# A minibinder against 5-formyltetrahydrofolate cyclo-ligase

Our target was 5-formyltetrahydrofolate cyclo-ligase from Sphingomonas, an enzyme of folate metabolism. The site spanned a stretch of strand and loop and a neighboring helical surface, and a 77-residue minibinder faced it with its first and third helices.

Target sequence: MAVPSPSPVADKQALRAAMRERRRAYAASLSHDTRLALEQALVETAAPLLLSARVVAGYQPMKDEMSVLPLLAAAEQRGLVTALPAFAARDARMSFRAGPPLDPGPWGILQPAPEAPTVAPDLVIVPLLAIDRRGNRIGMGKGHYDRALPGLREEGARLIGAGWAFQRVAEPIAADPWDVPLDGFLSPEGLEEFKR

Starting binder: MDRKTERKVREFAFKIAEKYIDLPPEEQKKKRKEEFKKFYEEQVKDKGVPEEEAKKVIDFYRPQLQDVAQAKKRKRR

Modelled complex:
């Protein structure tokens, strides 16, 4: 009897590659104005999350990612503290700093300066390539959020993925016992909260 | 280039992105060129940094800096 196929691991790698390509093609198809409108729609769908948050962590978007920077700006206008991921060194654990992302990070992603305060977010917006209805996600494969999410969850943070609407997939994503499923998914089309 | 000079170049790039974010892209490009020429002559050239090296730093970070500037720009009516 063959054990279940190793295809769950291969499926994750194939799904990561397919979603990365689909995201690239989708982002390339957007006009500047359409992209700005989608970013604003994301802010509107996120409004319920901001009502109960005090410290909101987002991410510095890379080329094809759904930007949450307008969401962070809206949070700041409401008086919330906002934060972004920061690394002291390439092998350091990810922390969150409150400040503008104007300093170089280890991989060319701008981050808050070293002198900016480290903060503990109670709402963390998590980038991803895909997420299923149970909150299991495919990330970029570097593990930074995978290593940070358990501690964030233990301290009570809400963990909400963000992305383009198509990144919410219908097919289940294989999860390991140590994976931390997200509490919801935010896109320009709405906020989906997952039941526990 | 040393870290202090690179930081000045990045800070310049962000200030220019913020200042002109509301202009059409072609006008932004023109303004960036004019402002860079003055900035380079006044604050970078005497550090021994080639002009193209400073431009490479600006070009590398410009997309991220423009995203930040766009998200935080002031509205005008």
């Amino acid at each position: 009897m063959a054990v279940p196929s190793p295809s769950p691991v291969a499926d994750k790698q194939a799904l990561r590659a397919a979603m990365r390509e689909r995201r690239r093609a989708y982002a390339a198809s957007l006009s500047h104005d359409t992209r700005l409108a989608l970013e604003q729609a994301l802010v509107e769908t996120a409004a319920p999350l901001l009502l109960s948050a005090r410290v909101v962590a987002g991410y510095q978007p890379m080329k094809d990612e759904m930007s949450v920077l307008p969401l962070l700006a809206a949070a700041e206008q409401r008086g919330l503290v906002t934060a972004l991921p920061a690394f002291a060194a390439r092998d350091a654990r990810m922390s969150f700093r409150a400040g503008p992302p104007l300093d170089p990070g280890p991989w060319g992603i701008l981050q808050p300066a070293p002198e900016a305060p480290t903060v503990a977010p109670d709402l963390v917006i998590v980038p991803l390539l895909a997420i299923d209805r149970r909150g299991n996600r495919i990330g970029m494969g570097k593990g930074h959020y995978d290593r940070a999410l358990p501690g964030l969850r233990e301290e009570g943070a809400r963990l909400i993925g963000a992305g383009w609407a198509f990144q919410r997939v219908a097919e289940p994503i294989a999860a390991d016992p140590w994976d931390v499923p997200l509490d919801g998914f935010l896109s320009p089309e709405g906020l989906e909260e997952f039941k526990r | 280039m040393d870290r202090k000079t690179e930081r000045k170049v990045r800070e310049f790039a962000f200030k220019i992105a913020e200042k002109y974010i509301d202009l059409p892209p072609e006008e932004q490009k023109k303004k960036r060129k004019e402002e860079f020429k003055k900035f380079y002559e006044e604050q970078v050239k005497d550090k021994g940094v080639p002009e193209e090296e400073a431009k490479k730093v600006i070009d590398f970070y410009r997309p991220q800096l423009q995203d930040v500037a766009q998200a935080k720009k002031r509205k005008r009516r």

Every structure and binding outcome here was computed, and none was checked by experiment.

At the start, the binder's helix 1 laid R10 and F14 against target P104 and L102. Helix 3 gathered Y61, Q64 and L65 around target L110, then ran on to place A71 against target L69 and P70. Each design was built from, and compared with, the current lead, meaning the best sequence up to that point.

## Helix 3 along the target's surface

Let's begin with F60Q+Q64N. Binder F60 rested on target G108, while Q64 hydrogen-bonded to the backbone of target G108 and L110 and leaned against L110. Applied to the starting binder, the pair strongly disfavored predicted binding. No reliable pose emerged. Asparagine keeps glutamine's amide but is a carbon shorter, so it may have fallen short of that backbone, although either replacement could have been responsible.

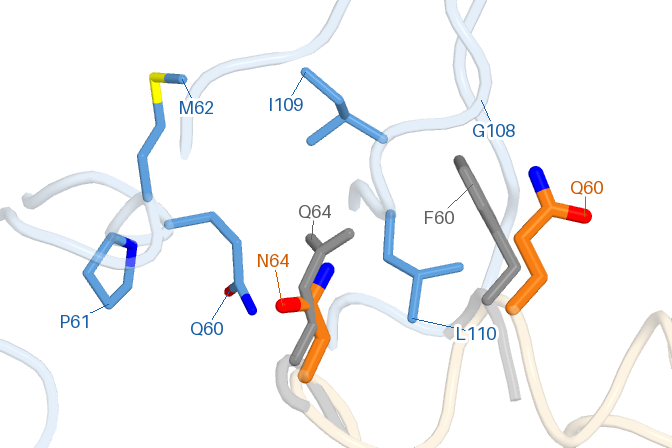
F60Q+Q64N near target Q60, G108, I109 and L110, with old side chains gray, new ones orange and target residues blue. Each close-up shows one of several predicted models, with close polar atoms joined by dashes; the description keeps to bonds found in a majority of the models.

Q64I+Q70Y changed the same glutamine, along with binder Q70, which lay against target L36. This design was predicted to be far looser than the current lead, and its placement was uncertain. An isoleucine side chain cannot form hydrogen bonds, which again suggested a need for Q64, but the bulky tyrosine could have contributed too.

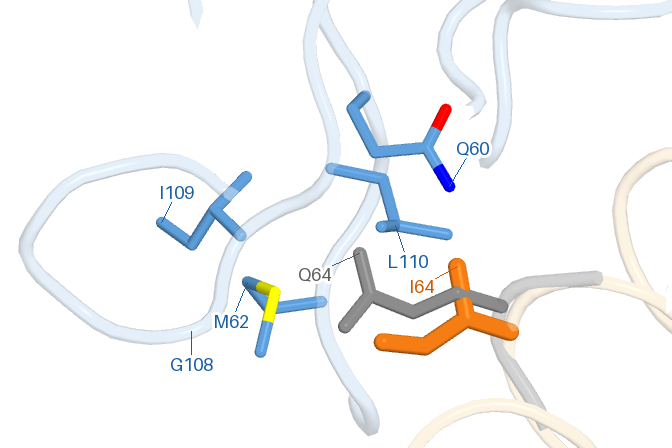
Q64I laid onto the earlier pose, beside target Q60, M62, G108, I109 and L110.

## Helix 1 opposite target E115

Now to R7K, at a binder arginine that only grazed target E115. After this replacement, the binder was expected to bind much more loosely. It had no convincing position on the target. Lysine preserved the positive charge, so arginine's longer reach or its broad guanidinium group may have mattered.

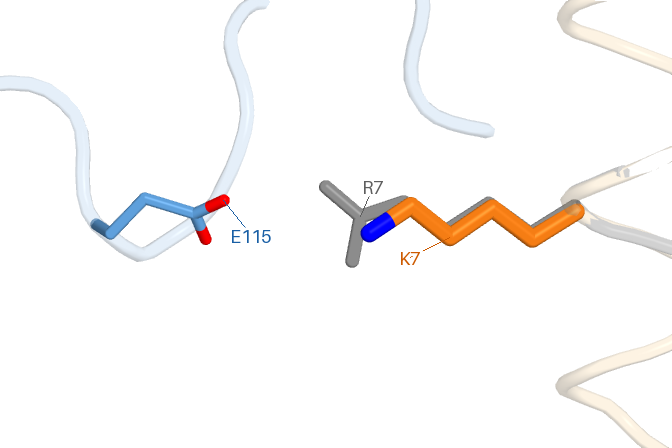
R7K overlaid on the earlier pose, with target E115.

R7E+F60A reversed the charge near target E115 and removed the ring that covered target G108. Under these replacements, modelled binding was far worse, with no dependable pose. Repulsion between glutamates was a plausible cause, though it could not be separated from the loss of the ring.

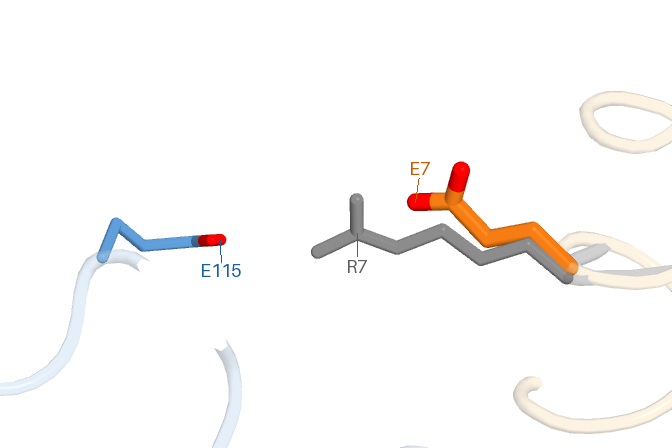
R7E placed on the earlier pose, opposite target E115.

With R7Q, the arginine at the edge of target E115 became a neutral amide. The complex was predicted to form much less readily, and its geometry was unresolved. Taken together, these designs suggested that R7 mattered more than its faint contact implied, perhaps by reaching toward acidic groups on the target.

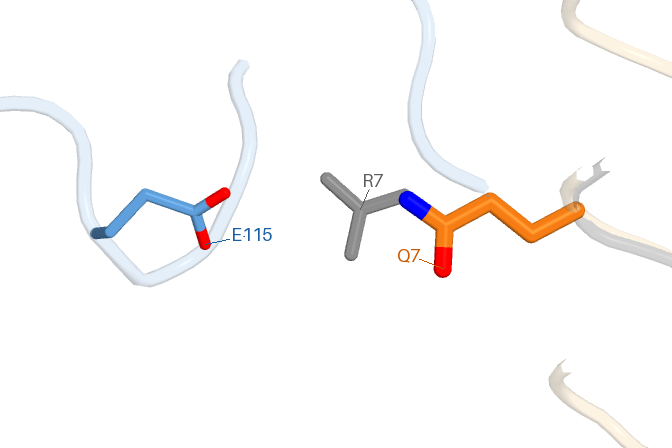
R7Q superimposed on the earlier pose, near target E115.

## From the middle of helix 3 to its tip

Y61L exchanged a binder tyrosine that pressed on target L110. Applied to the current lead, still the starting sequence, it heavily disfavored computed binding. No clear pose remained. Leucine is hydrophobic too, so the site probably called for something more particular, such as tyrosine's length or flat aromatic face.

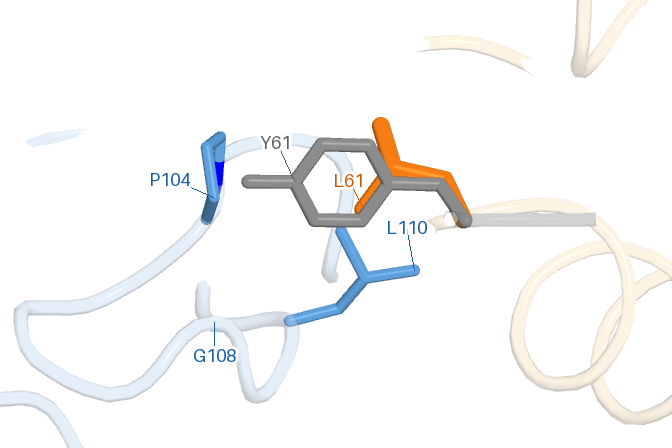
Y61L with target P104, G108 and L110.

Next came D67L, at an aspartate that brushed target P61 and L69. The prediction was for a far looser complex, with no trustworthy placement. You might think a leucine would suit such nonpolar neighbors, and the aspartate's slight contacts did not explain the result.

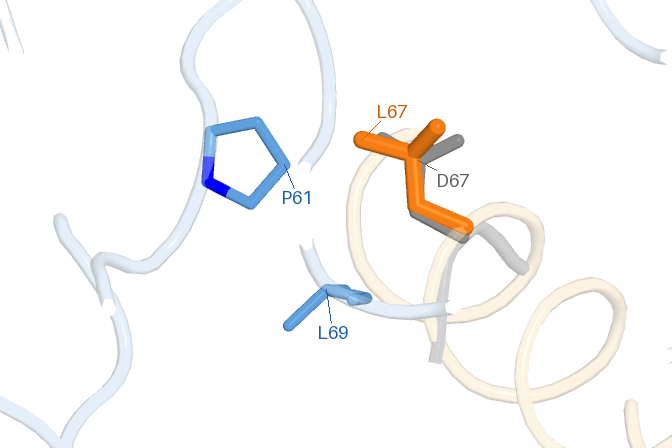
D67L laid onto the earlier pose, beside target P61 and L69.

F60Y added a hydroxyl to the binder ring lying on target G108. Afterward, the binder was expected to hold much more loosely, and it could not be positioned with confidence. Perhaps the longer, rigid side chain had no room there, or its hydroxyl lacked a partner.

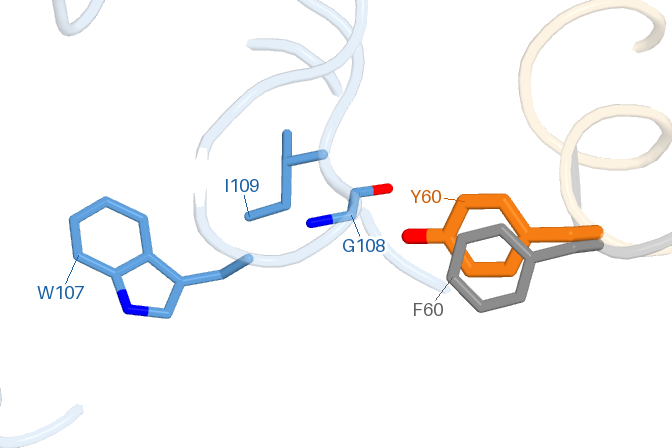
F60Y overlaid on the earlier pose, with target W107, G108 and I109.

Near the helix tip, K75A shortened a lysine that had no consistent contact with the target. Under this replacement, predicted binding was better, and the design became the current lead. A75 nestled against target A73 and Q77. Binder R74 also gained a salt bridge to target E39, while Q70 left target L36. A small, helix-favoring side chain probably let this end sit more snugly against the target's helix.

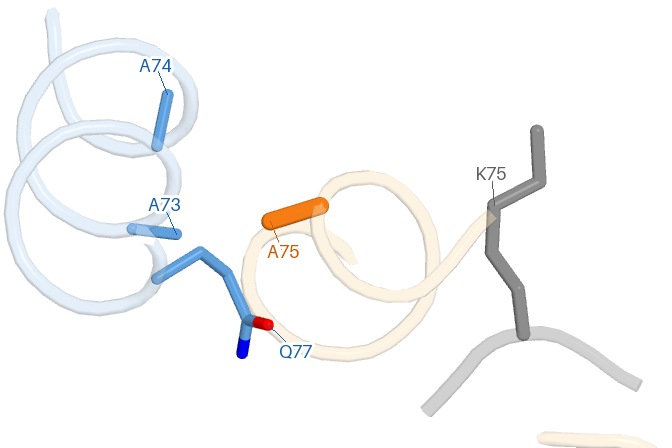
K75A near target A73, A74 and Q77, with the old binder laid onto the new pose.

On that background, F60K put a flexible, charged side chain in place of the ring over target G108. The complex was predicted to form about as readily, and the replacement was not kept. K60 found no steady partner, but binder Y61 picked up target P104. The ring's contact therefore seemed dispensable here, possibly offset by the neighboring tyrosine.

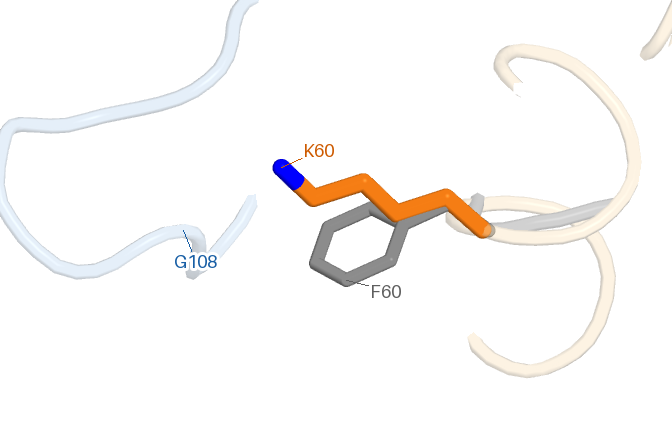
F60K beside target G108.

D67P returned to the aspartate, which now just skimmed target L69. Applied to the current lead, it favored modelled binding and was carried forward with K75A. The proline itself hardly met L69 either. However, binder Y61 gained target P104, and Q64 added a backbone hydrogen bond to target Q60 and contact with I109. Binder F60 lost target G108, and R74 lost its bridge to E39. Since leucine had also removed the charge, albeit in an earlier background, proline's constrained backbone was the likelier explanation, perhaps adjusting how the helix presented its neighbors.

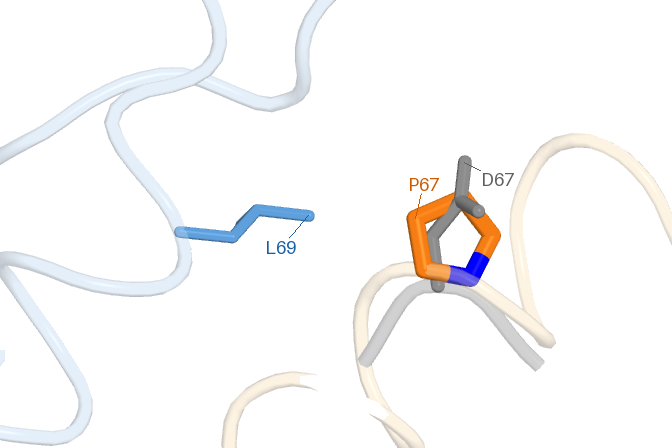
D67P beside target L69.

## The patch around target L102 and the binder's tail

F14W+L65F enlarged two hydrophobic binder residues, F14 on target L102 and L65 on target L110. This design was predicted to be looser than the current lead. W14 still met L102, and F65 reached both leucines. Binder P25, F60 and P67 gained contact with target H32, G108 and P61, respectively. But helix 1 lost polar links that the lead had by then: R7's salt bridge to target E115, and R10's bridge to D103 and hydrogen bond to the L102 backbone. Together, the larger rings may have nudged that helix out of position.

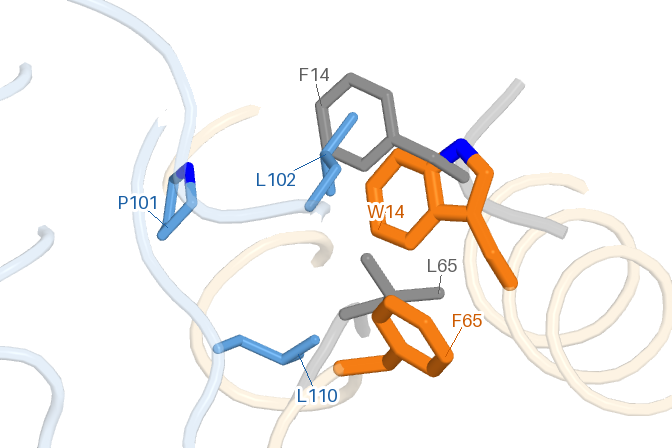
F14W+L65F with target P101, L102 and L110.

Consider R10I. The binder's arginine hydrogen-bonded to the backbone of target L102, paired with D103 and lay against P104. After the replacement, the binder was expected to bind far more loosely. No credible pose was found. Isoleucine could supply neither polar interaction, and in this background it apparently offered too little in return.

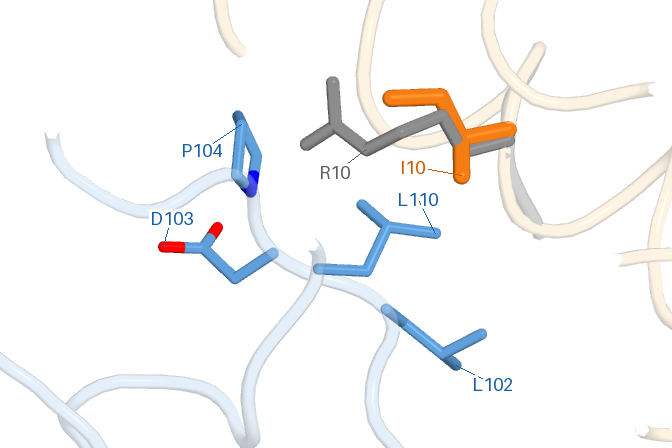
R10I laid onto the earlier pose, with target L102, D103, P104 and L110.

R10K kept a positive charge where the arginine had engaged target L102, D103 and P104. Under it, computed binding was much worse, and the binder's placement was unclear. Charge alone seemed insufficient, perhaps because lysine's single amine could not serve the backbone and the aspartate at once.

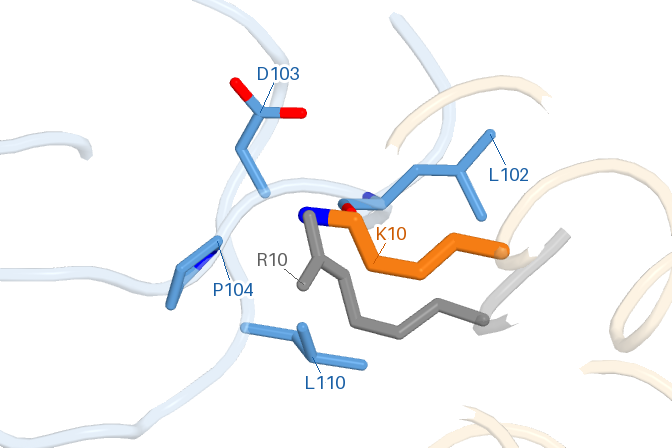
R10K among target L102, D103, P104 and L110.

Over at the binder's tail, R76M changed an arginine in only glancing contact with target Q77. The complex was predicted to form about as readily as before, so the lead stood. Methionine made the same marginal contact, suggesting that this position contributed little.

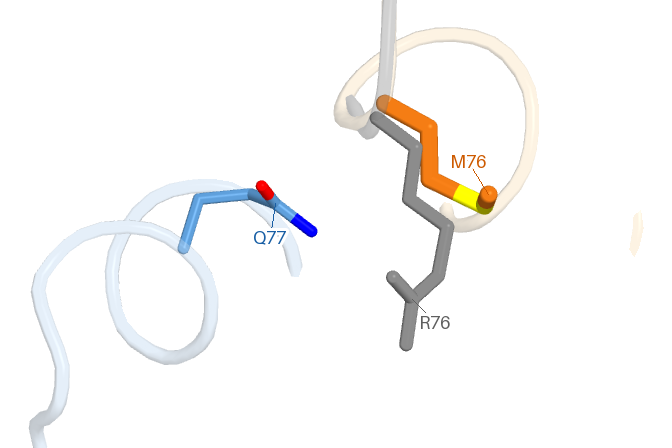
R76M beside target Q77.

Back on helix 1, R10V put a small, branched side chain in place of the arginine spanning target L102 to P104. Applied to the current lead, it sharply disfavored predicted binding and left no reliable pose. Valine gave up the polar interactions and presumably could not compensate through packing.

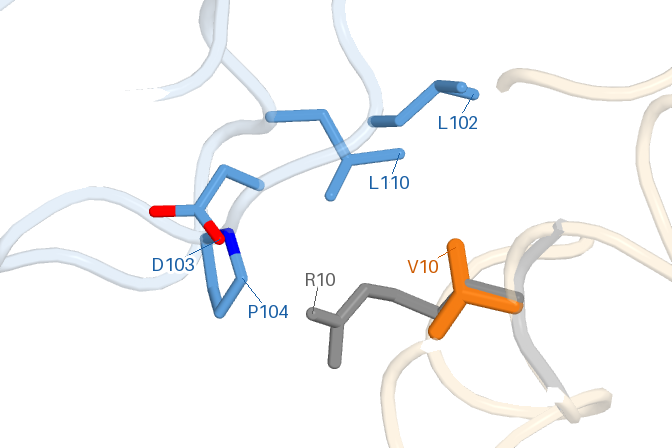
R10V overlaid on the earlier pose, with target L102, D103, P104 and L110.

F14N traded the binder ring on target L102 for a small amide. This design came out far looser in the prediction. The binder adopted a different pose, with N14 hydrogen-bonded to target Q77 on the helical part of the site. Losing the hydrophobic cover over L102 probably removed an anchor for the original arrangement.

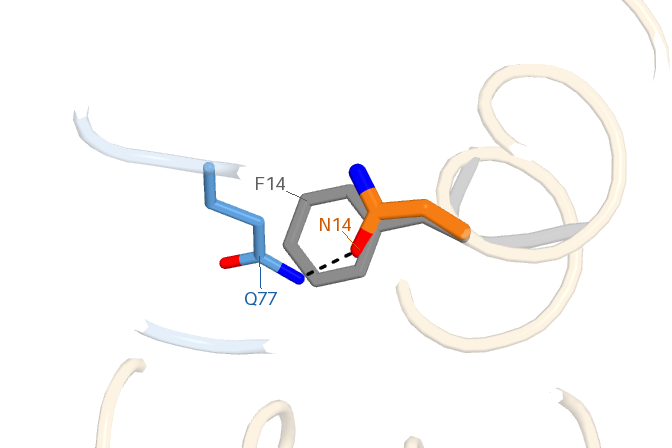
F14N and target Q77, with the old binder laid onto the new pose.

R10I+F60K combined two replacements we have already met. In the current lead, R10 engaged target L102, D103 and P104, while F60 had no steady partner. After both changes, the binder was expected to bind far more tightly, and this design took the lead. I10 settled against target L102, P104 and L110, a nonpolar cluster well suited to isoleucine. Binder E11 also gained L102, V68 lost target P101, and K60 made no lasting contact.

Recall that R10I alone had fared far worse on this same lead, and that F60K had been neutral before D67P arrived. The benefit thus appeared to depend on the combination, although the contacts did not reveal how the lysine helped.

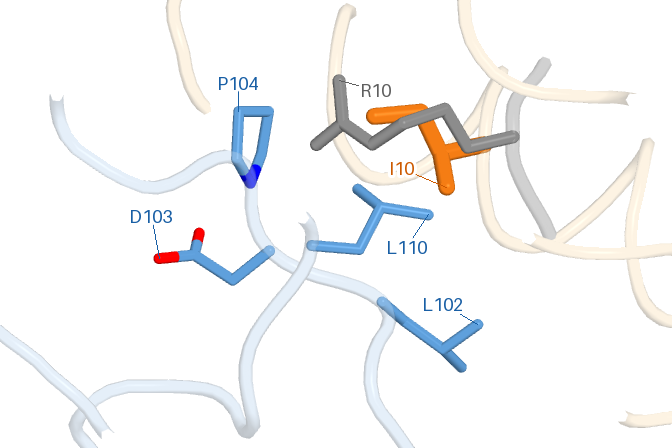
R10I, from R10I+F60K, with target L102, D103, P104 and L110.

## The interface as a whole

The best design overall carried R10I+F60K+D67P+K75A. Its predicted binding was far better than that of the starting binder, and its interface was modelled with confidence.

Final binder: MDRKTERKVIEFAFKIAEKYIDLPPEEQKKKRKEEFKKFYEEQVKDKGVPEEEAKKVIDKYRPQLQPVAQAKKRARR

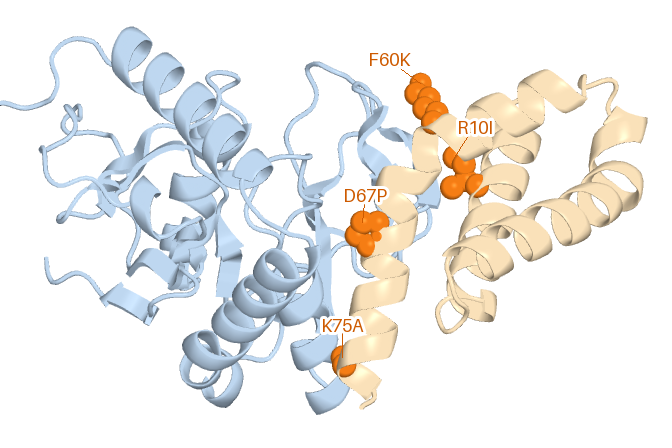
The final complex, with the target pale blue, the binder pale orange and side chains that differ from the start as orange spheres.

So what did this target want from a binder? On helix 1, the predictions favored a hydrophobic center with a positive rim. I10 and F14 covered the patch around target L102, while R3 paired with target D103, and R7 with both D103 and E115. Isoleucine at position 10 was favored only alongside K60; with F60 present, arginine was the best residue tried.

On helix 3, they favored an aromatic Y61 against target P104, G108 and L110, and an aliphatic L65 on L110. Between them, Q64 offered a long amide to the target's backbone, although it was never replaced alone. Proline was preferred at 67 and a small alanine at 75, facing target A73. Binder V68 and A71 met target L69, K72 paired with target E76, and R74 rested on target L36, though none of these was varied. Position 76 tolerated methionine.

The predictions argued against replacing R7, even with lysine, against a small polar residue at 14, against leucine at 61 or 67 and tyrosine at 60, and against enlarging 14 and 65 together. Above all, they favored covering target L102, P104 and L110 while preserving the surrounding hydrogen bonds from Q64 and salt bridges from helix 1, with each replacement judged in the company of the others.